# Side-chain recognition between a nanobody and a YbaY family lipoprotein

The target, from a Halomonas YbaY family lipoprotein: MSYPQAFVINAVKRSRLALVTLGLVALTGCAGAPQFTELDAQVEPPAGLEPSDDAELRVRLSDDSGTLAETQATPHDSGPWPVTLRFDRRTFESARSPQLSAELRQQGNLTHITPEPVIVPGPDAGPFSLPLAPRP

The starting nanobody: QVQLQESGGGLVQAGGSLRLSCAASGSISGIYSMGWYRQAPGKLRELVAAIYSDGSLKYADSVKGRFTISRDNAKNTVYLQMNSLKAEDTAVYYCNALVVDDESVDAYWGQGTQVTVSS

A model of the two together, with the target as the first chain:
Amino acid sequence: MSYPQAFVINAVKRSRLALVTLGLVALTGCAGAPQFTELDAQVEPPAGLEPSDDAELRVRLSDDSGTLAETQATPHDSGPWPVTLRFDRRTFESARSPQLSAELRQQGNLTHITPEPVIVPGPDAGPFSLPLAPRP
Amino acid sequence: QVQLQESGGGLVQAGGSLRLSCAASGSISGIYSMGWYRQAPGKLRELVAAIYSDGSLKYADSVKGRFTISRDNAKNTVYLQMNSLKAEDTAVYYCNALVVDDESVDAYWGQGTQVTVSS
Repeated sequence: MSYPQAFVINAVKRSRLALVTLGLVALTGCAGAPQFTELDAQVEPPAGLEPSDDAELRVRLSDDSGTLAETQATPHDSGPWPVTLRFDRRTFESARSPQLSAELRQQGNLTHITPEPVIVPGPDAGPFSLPLAPRP
Repeated sequence: QVQLQESGGGLVQAGGSLRLSCAASGSISGIYSMGWYRQAPGKLRELVAAIYSDGSLKYADSVKGRFTISRDNAKNTVYLQMNSLKAEDTAVYYCNALVVDDESVDAYWGQGTQVTVSS
């Protein structure tokens, strides 16, 4: 079974919906076949964090122009939390300063963020460590 | 939405000093952190220093004791004082800001300013 690459349409800043959105990847070859690759990361929450039952972890690959890829997960333990982003490798050909970050939302509230973007040197790099710190 | 303007780069002899400035404008409420990254030719962009909204600071190990980050909140400007400069400090220095709101975390970057340290 072929899956289109998980390519999330940029989350609208005003959207309250936590959607796992699979972006459209043209697997039929209209603009060349996608070459999927994966970035592996471990999200490292602060010690003692107990995620709520509705916790939503969002991990994004982004560059100077916006979100390139993202994925979501529901963490159920105190971490660390492995996450894999799968996307079209050609994304790096045009990316400017690609970087990873994580966001933790609990009970509808953004509670933790990656305090510094983690620079991604290329499509085969990793695994990455994505620390979370409390949101100010 | 946030615009970052760097200044203060240039050519300096080893052992010398430079002060970089980064002024933030636009929708600047919600700035969580501002800081400096640098990228030398053929190298990855790396964190140099950051200042967070709570006043805490972070420095790369390679610049500790030589570089100082500070902020003027009235001007929404962050400074990097670079002392005892070395040839390996030669790079393009980029200002960065993280803006946090209820919907997202967004990173903003300046256009970069060149720092060249001659031996």

The modelled site combined target strand residues, including Arg60, Gln99, Glu103, Arg105, Leu110 and Ile113, with loops bearing Asp64, Glu116, Arg135 and several prolines. Charged groups thus lay among nonpolar patches. Each chain is numbered sequentially, without an antibody numbering scheme.

All structures and changes in binding were predicted by computer, and none was measured experimentally. Each variant was made from and compared with the reference, the best design up to that point.

## 1. Ser53Asp

Ser53, in the binder's CDR2, grazed target Pro136. The predicted effect of aspartate was negative. No reliable pose emerged, so a penalty for placing charge beside proline remained conjecture.

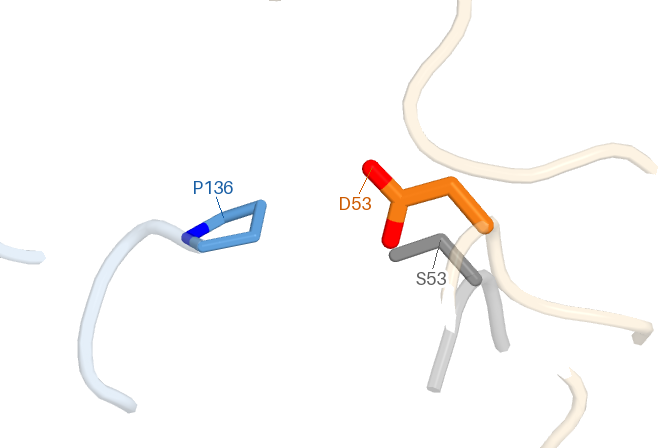
Ser53Asp near target Pro136, with the old side chain gray, the new one orange and the target blue. These views use one predicted model apiece and draw its polar contacts as dashes; the description keeps to bonds found in a majority of the models.

## 2. Lys58Thr

Lys58 of CDR2 lay against target Glu116 and formed a salt bridge with it. Threonine had a negative predicted effect. Short and uncharged, it scarcely reached the glutamate, suggesting that the ion pair mattered.

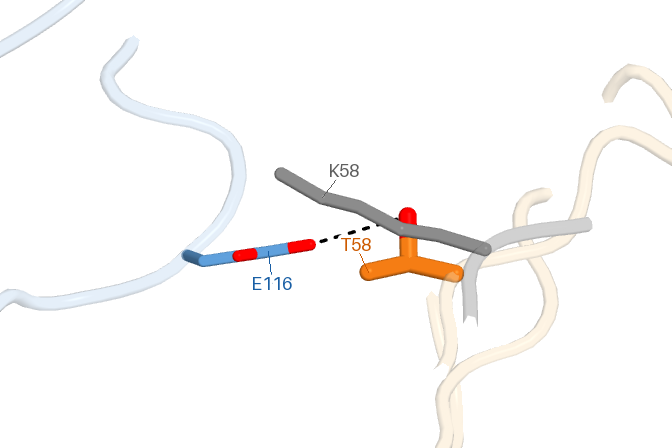
Lys58Thr beside target Glu116.

## 3. Val105Pro

In CDR3, Val105 made backbone hydrogen bonds to target Arg60 and Glu103 and rested against Glu103 and Ile113. With proline, the predicted effect was negative. Packing extended to target Leu110, and neighboring binder residues gained polar contacts, but the backbone bond to Glu103 disappeared, as did binder Leu98's packing against target Pro117. Proline's lack of an amide hydrogen probably contributed.

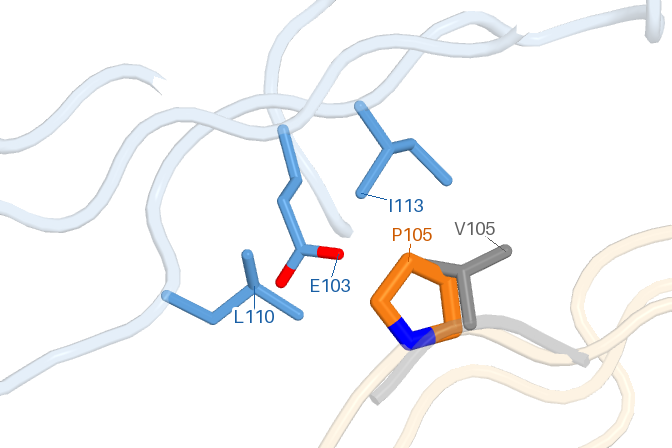
Val105Pro with target Glu103, Leu110 and Ile113.

## 4. Tyr108Arg

Tyr108 of CDR3 had no persistent target partner. Exchanging it for arginine was predicted to be neutral. The new side chain only brushed target Asp64, apparently too little for the opposite charges to help.

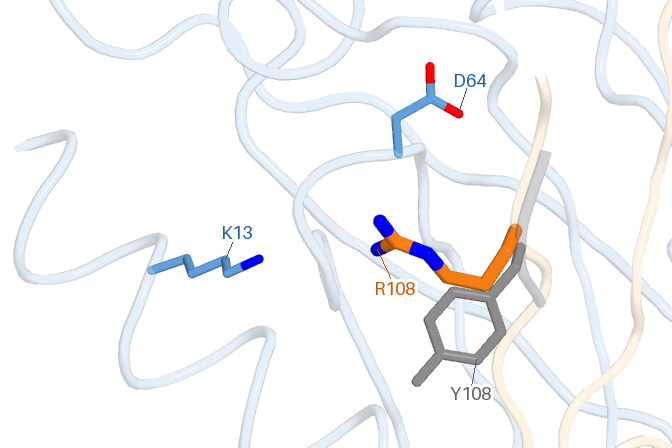
Tyr108Arg with target Lys13 and Asp64.

## 5. Tyr32Val

Tyr32 of CDR1 lay across target Ile113, Pro115 and Pro136. The predicted effect of valine was negligible. It retained only Pro136, and binder Leu98 lost its packing against target Pro117. The contacts did not explain this tolerance.

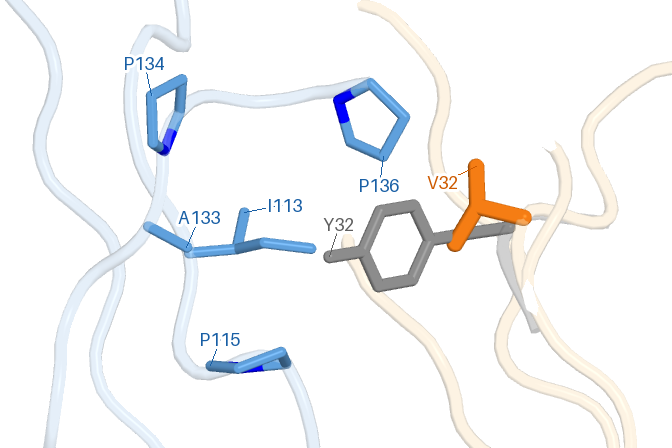
Tyr32Val with target Ile113, Pro115 and Pro136.

## 6. Asp106Tyr

Asp106 of CDR3 made no lasting contact with the target. Tyrosine produced a negative predicted effect. It also found no partner, although binder Ser104 gained hydrogen bonds to target Arg60 and Glu103. The cause of the decline was unclear.

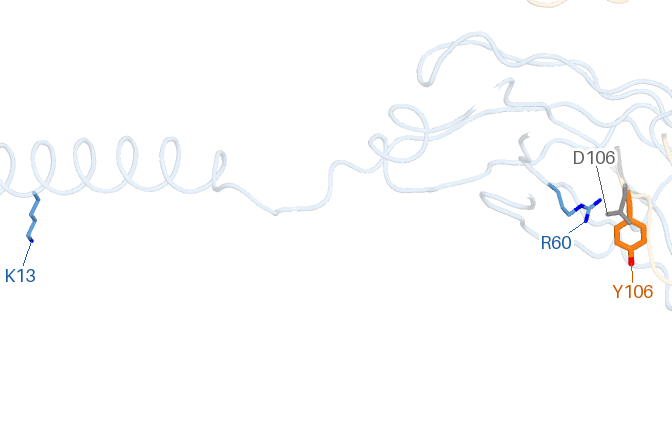
Asp106Tyr with target Lys13 and Arg60.

## 7. Asn96Asp

Asn96, at the base of CDR3, did not consistently touch the target. The predicted effect of aspartate was strongly negative, and the binder could not be placed reliably. Since the two residues are similar in size, the added charge may have disturbed the loop's support.

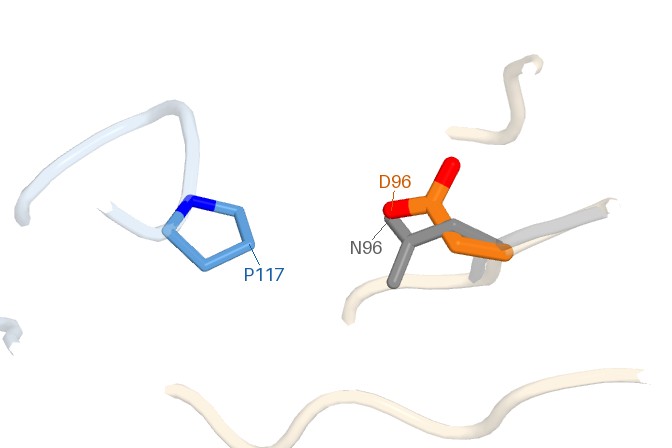
Asn96Asp overlaid on the reference pose, with target Pro117.

## 8. Lys58Leu

Leucine replaced the binder lysine that paired with target Glu116. The predicted effect was strongly negative, leaving no dependable pose. Like threonine, leucine cannot form a salt bridge, which again pointed to a need for positive charge.

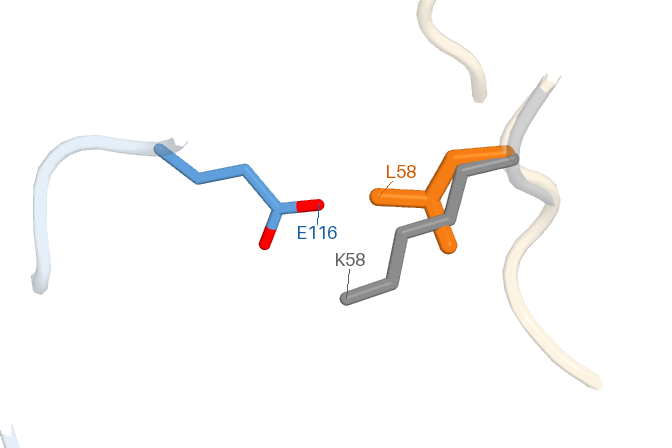
Lys58Leu overlaid on the reference pose, with target Glu116.

## 9. Val105Leu

This substitution enlarged binder Val105, which contacted target Arg60, Glu103 and Ile113. Its predicted effect was neutral. Leucine preserved the packing and backbone bonds, while binder Asp106 gained a salt bridge to target Arg60. Taken with the proline variant, this suggested that an intact backbone amide mattered more than exact side-chain size.

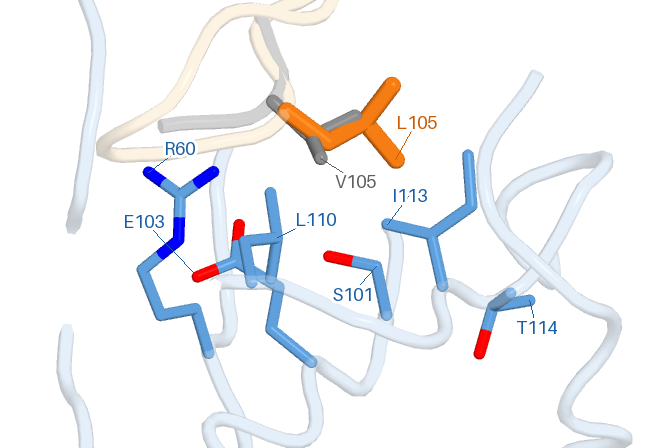
Val105Leu with target Arg60, Glu103, Leu110 and Ile113.

## 10. Ser104Gly

Ser104 of CDR3 lightly touched target Glu103 and Leu110. Glycine had a positive predicted effect, and this variant became the reference. Contact stayed slight, now including target Arg105. Glycine's conformational freedom may have helped the adjoining backbone settle against the target strands.

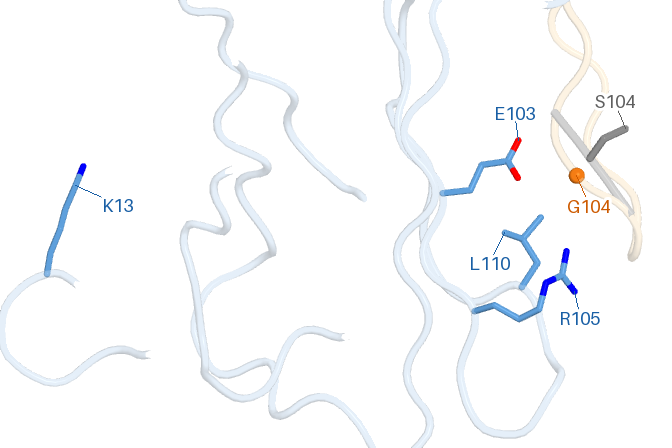
Ser104Gly with target Glu103, Arg105 and Leu110.

## 11. Asp101Thr

Asp101 of CDR3 skimmed target Leu110 and Arg135. For threonine the predicted effect was positive, and it joined Gly104 in the reference. The same faint contacts remained, while binder Lys58 lost its packing against target Glu116. Removing a charge from an acidic loop might have helped, but the contacts offered no explanation.

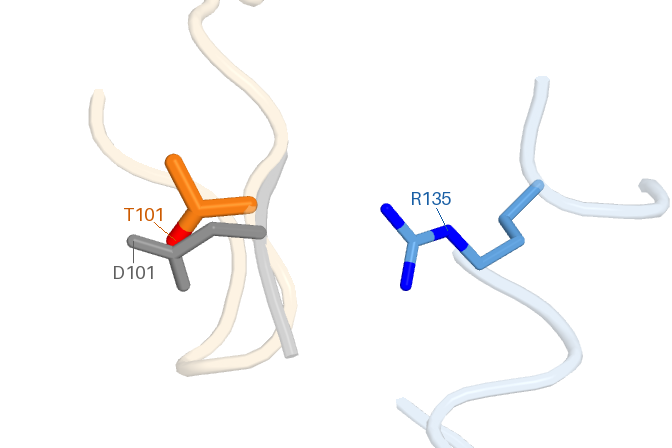
Asp101Thr near target Arg135.

## 12. Gly104Ile

Binder Gly104 made glancing contact with target Glu103, Arg105 and Leu110. Introducing isoleucine had a strongly negative predicted effect. It held no stable target contact, and its bulky, β-branched side chain plausibly opposed a loop shape that glycine allowed.

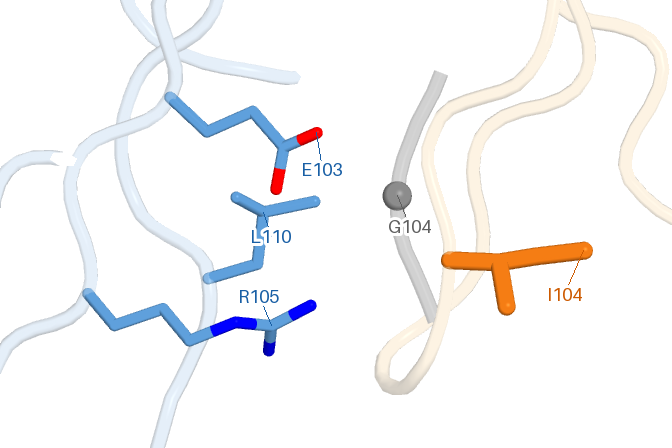
Gly104Ile with target Glu103, Arg105 and Leu110.

## 13. Ala107Gln

Ala107 of CDR3 only just reached target Gln99. The predicted effect of glutamine was positive, and it was carried forward with Thr101 and Gly104. It formed a hydrogen bond to Gln99, probably because its longer side chain brought a neutral amide within range.

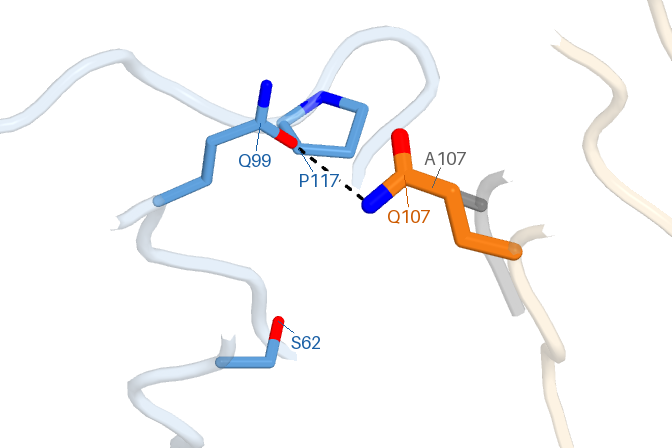
Ala107Gln with target Ser62, Gln99 and Pro117.

## 14. Leu98Asp

Leu98 of CDR3 rested on target Pro117. With aspartate, the predicted effect was strongly negative. No trustworthy pose resulted, but a short carboxylate would be expected to suit the nonpolar proline ring poorly.

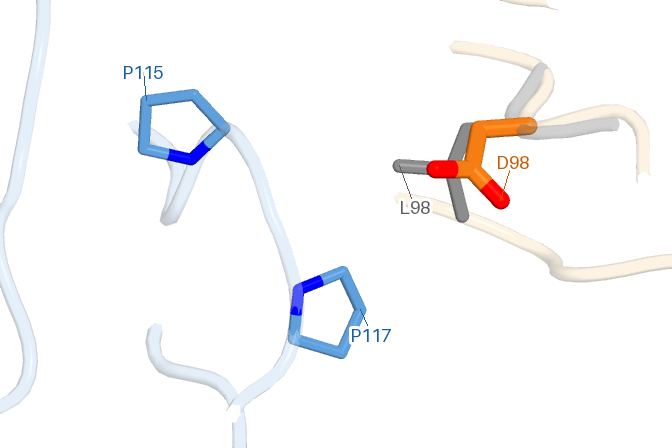
Leu98Asp overlaid on the reference pose, with target Pro115 and Pro117.

## 15. Gln107Arg

Arginine replaced the binder glutamine that hydrogen-bonded to target Gln99. A strongly negative predicted effect followed. Arginine kept that bond and added packing against target Gln99 and Pro117, so the contacts did not account for the result. Its charge or bulk may have been unsuitable.

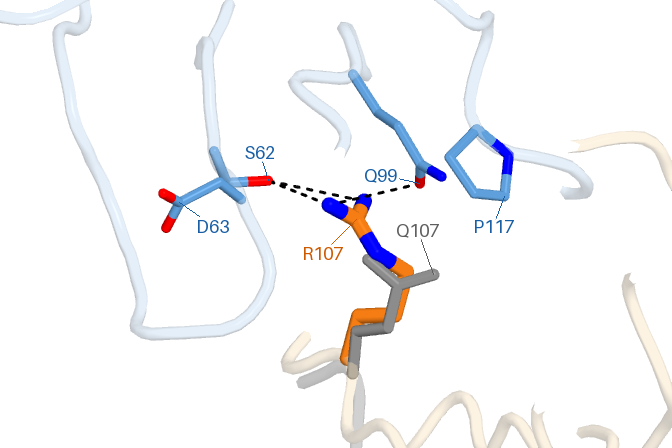
Gln107Arg with target Ser62, Asp63, Gln99 and Pro117.

## 16. Asp102Ala

Asp102 of CDR3 formed a salt bridge with target Arg135 and a backbone hydrogen bond to target Arg105. Truncation to alanine had a negative predicted effect. The backbone bond survived, but the salt bridge was lost, along with binder Val100's packing against target Pro136. The carboxylate probably helped secure this stretch of the loop.

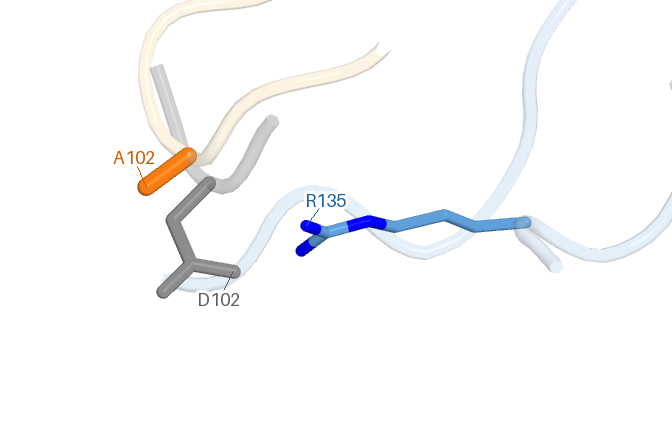
Asp102Ala beside target Arg135.

## 17. Gly104Ser

Binder Gly104, in light contact with target Glu103, Arg105 and Leu110, was returned to serine. The predicted effect was negative. Serine grazed only Arg105. Binder Leu47 and Gln107 gained packing against target Glu116 and Pro117, respectively, but binder Val105 lost its backbone bond to target Glu103, and binder Val100 its packing against target Pro136. As with isoleucine, a side chain here seemed to impair the loop's fit.

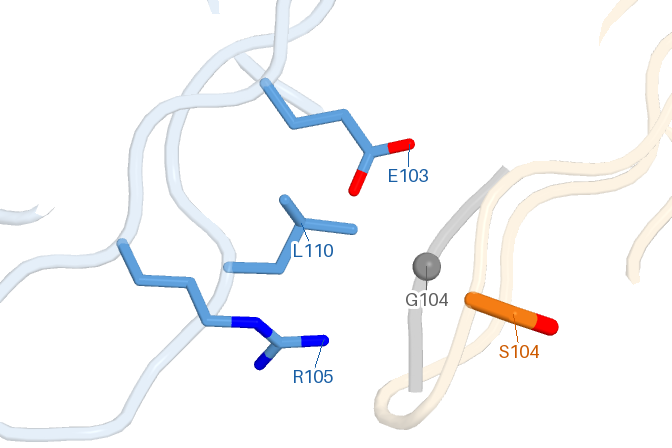
Gly104Ser with target Glu103, Arg105 and Leu110.

## 18. Tyr32Leu

Leucine replaced the binder tyrosine that covered target Ile113, Pro115 and Pro136. The predicted effect was strongly negative, and the complex had no reliable pose. Because valine had been tolerated in an earlier reference, loss of the aromatic ring alone was an insufficient explanation. Leucine's shape or the altered CDR3 may have mattered.

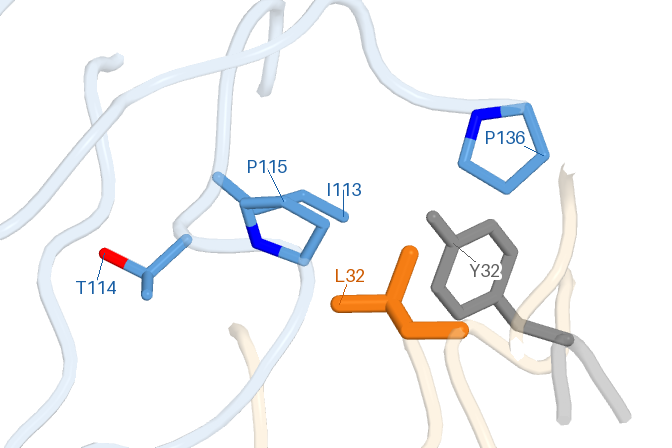
Tyr32Leu with target Ile113, Thr114, Pro115 and Pro136.

## The resulting design and the target's preferences

The best design was variant 13, carrying Asp101Thr + Ser104Gly + Ala107Gln. Relative to the start, the combined predicted effect was strongly positive, and the interface was modelled with confidence.

Its sequence: QVQLQESGGGLVQAGGSLRLSCAASGSISGIYSMGWYRQAPGKLRELVAAIYSDGSLKYADSVKGRFTISRDNAKNTVYLQMNSLKAEDTAVYYCNALVVTDEGVDQYWGQGTQVTVSS

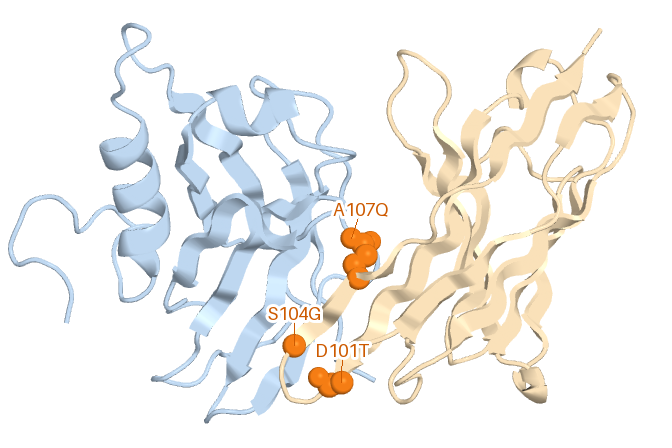
The final complex, with the target pale blue, the binder pale orange and side chains differing from the start as orange spheres.

CDR3 carried much of the modelled interface. Binder Asp102 and Glu103 made backbone hydrogen bonds to target Arg105, and binder Val105 to target Arg60 and Glu103. Binder Val100 lay against target Arg135 and Pro136. In the framework, Leu44 met target Pro121, while Arg45 and Trp109 engaged target Asp64, although no variant tested these positions.

The predictions favored a binder with complementary charges, Lys58 for target Glu116 and Asp102 for target Arg135, and nonpolar packing from Leu98 and from valine or leucine at 105. They also favored glycine at 104, threonine over aspartate at 101, and a neutral amide at 107 facing target Gln99. Tyrosine suited binder position 32, where valine was tolerated in the starting design. They disfavored removing either charge pair and, on the binder, aspartate at 53, 96 or 98, serine or isoleucine at 104, proline at 105, tyrosine at 106, arginine at 107 and leucine at 32.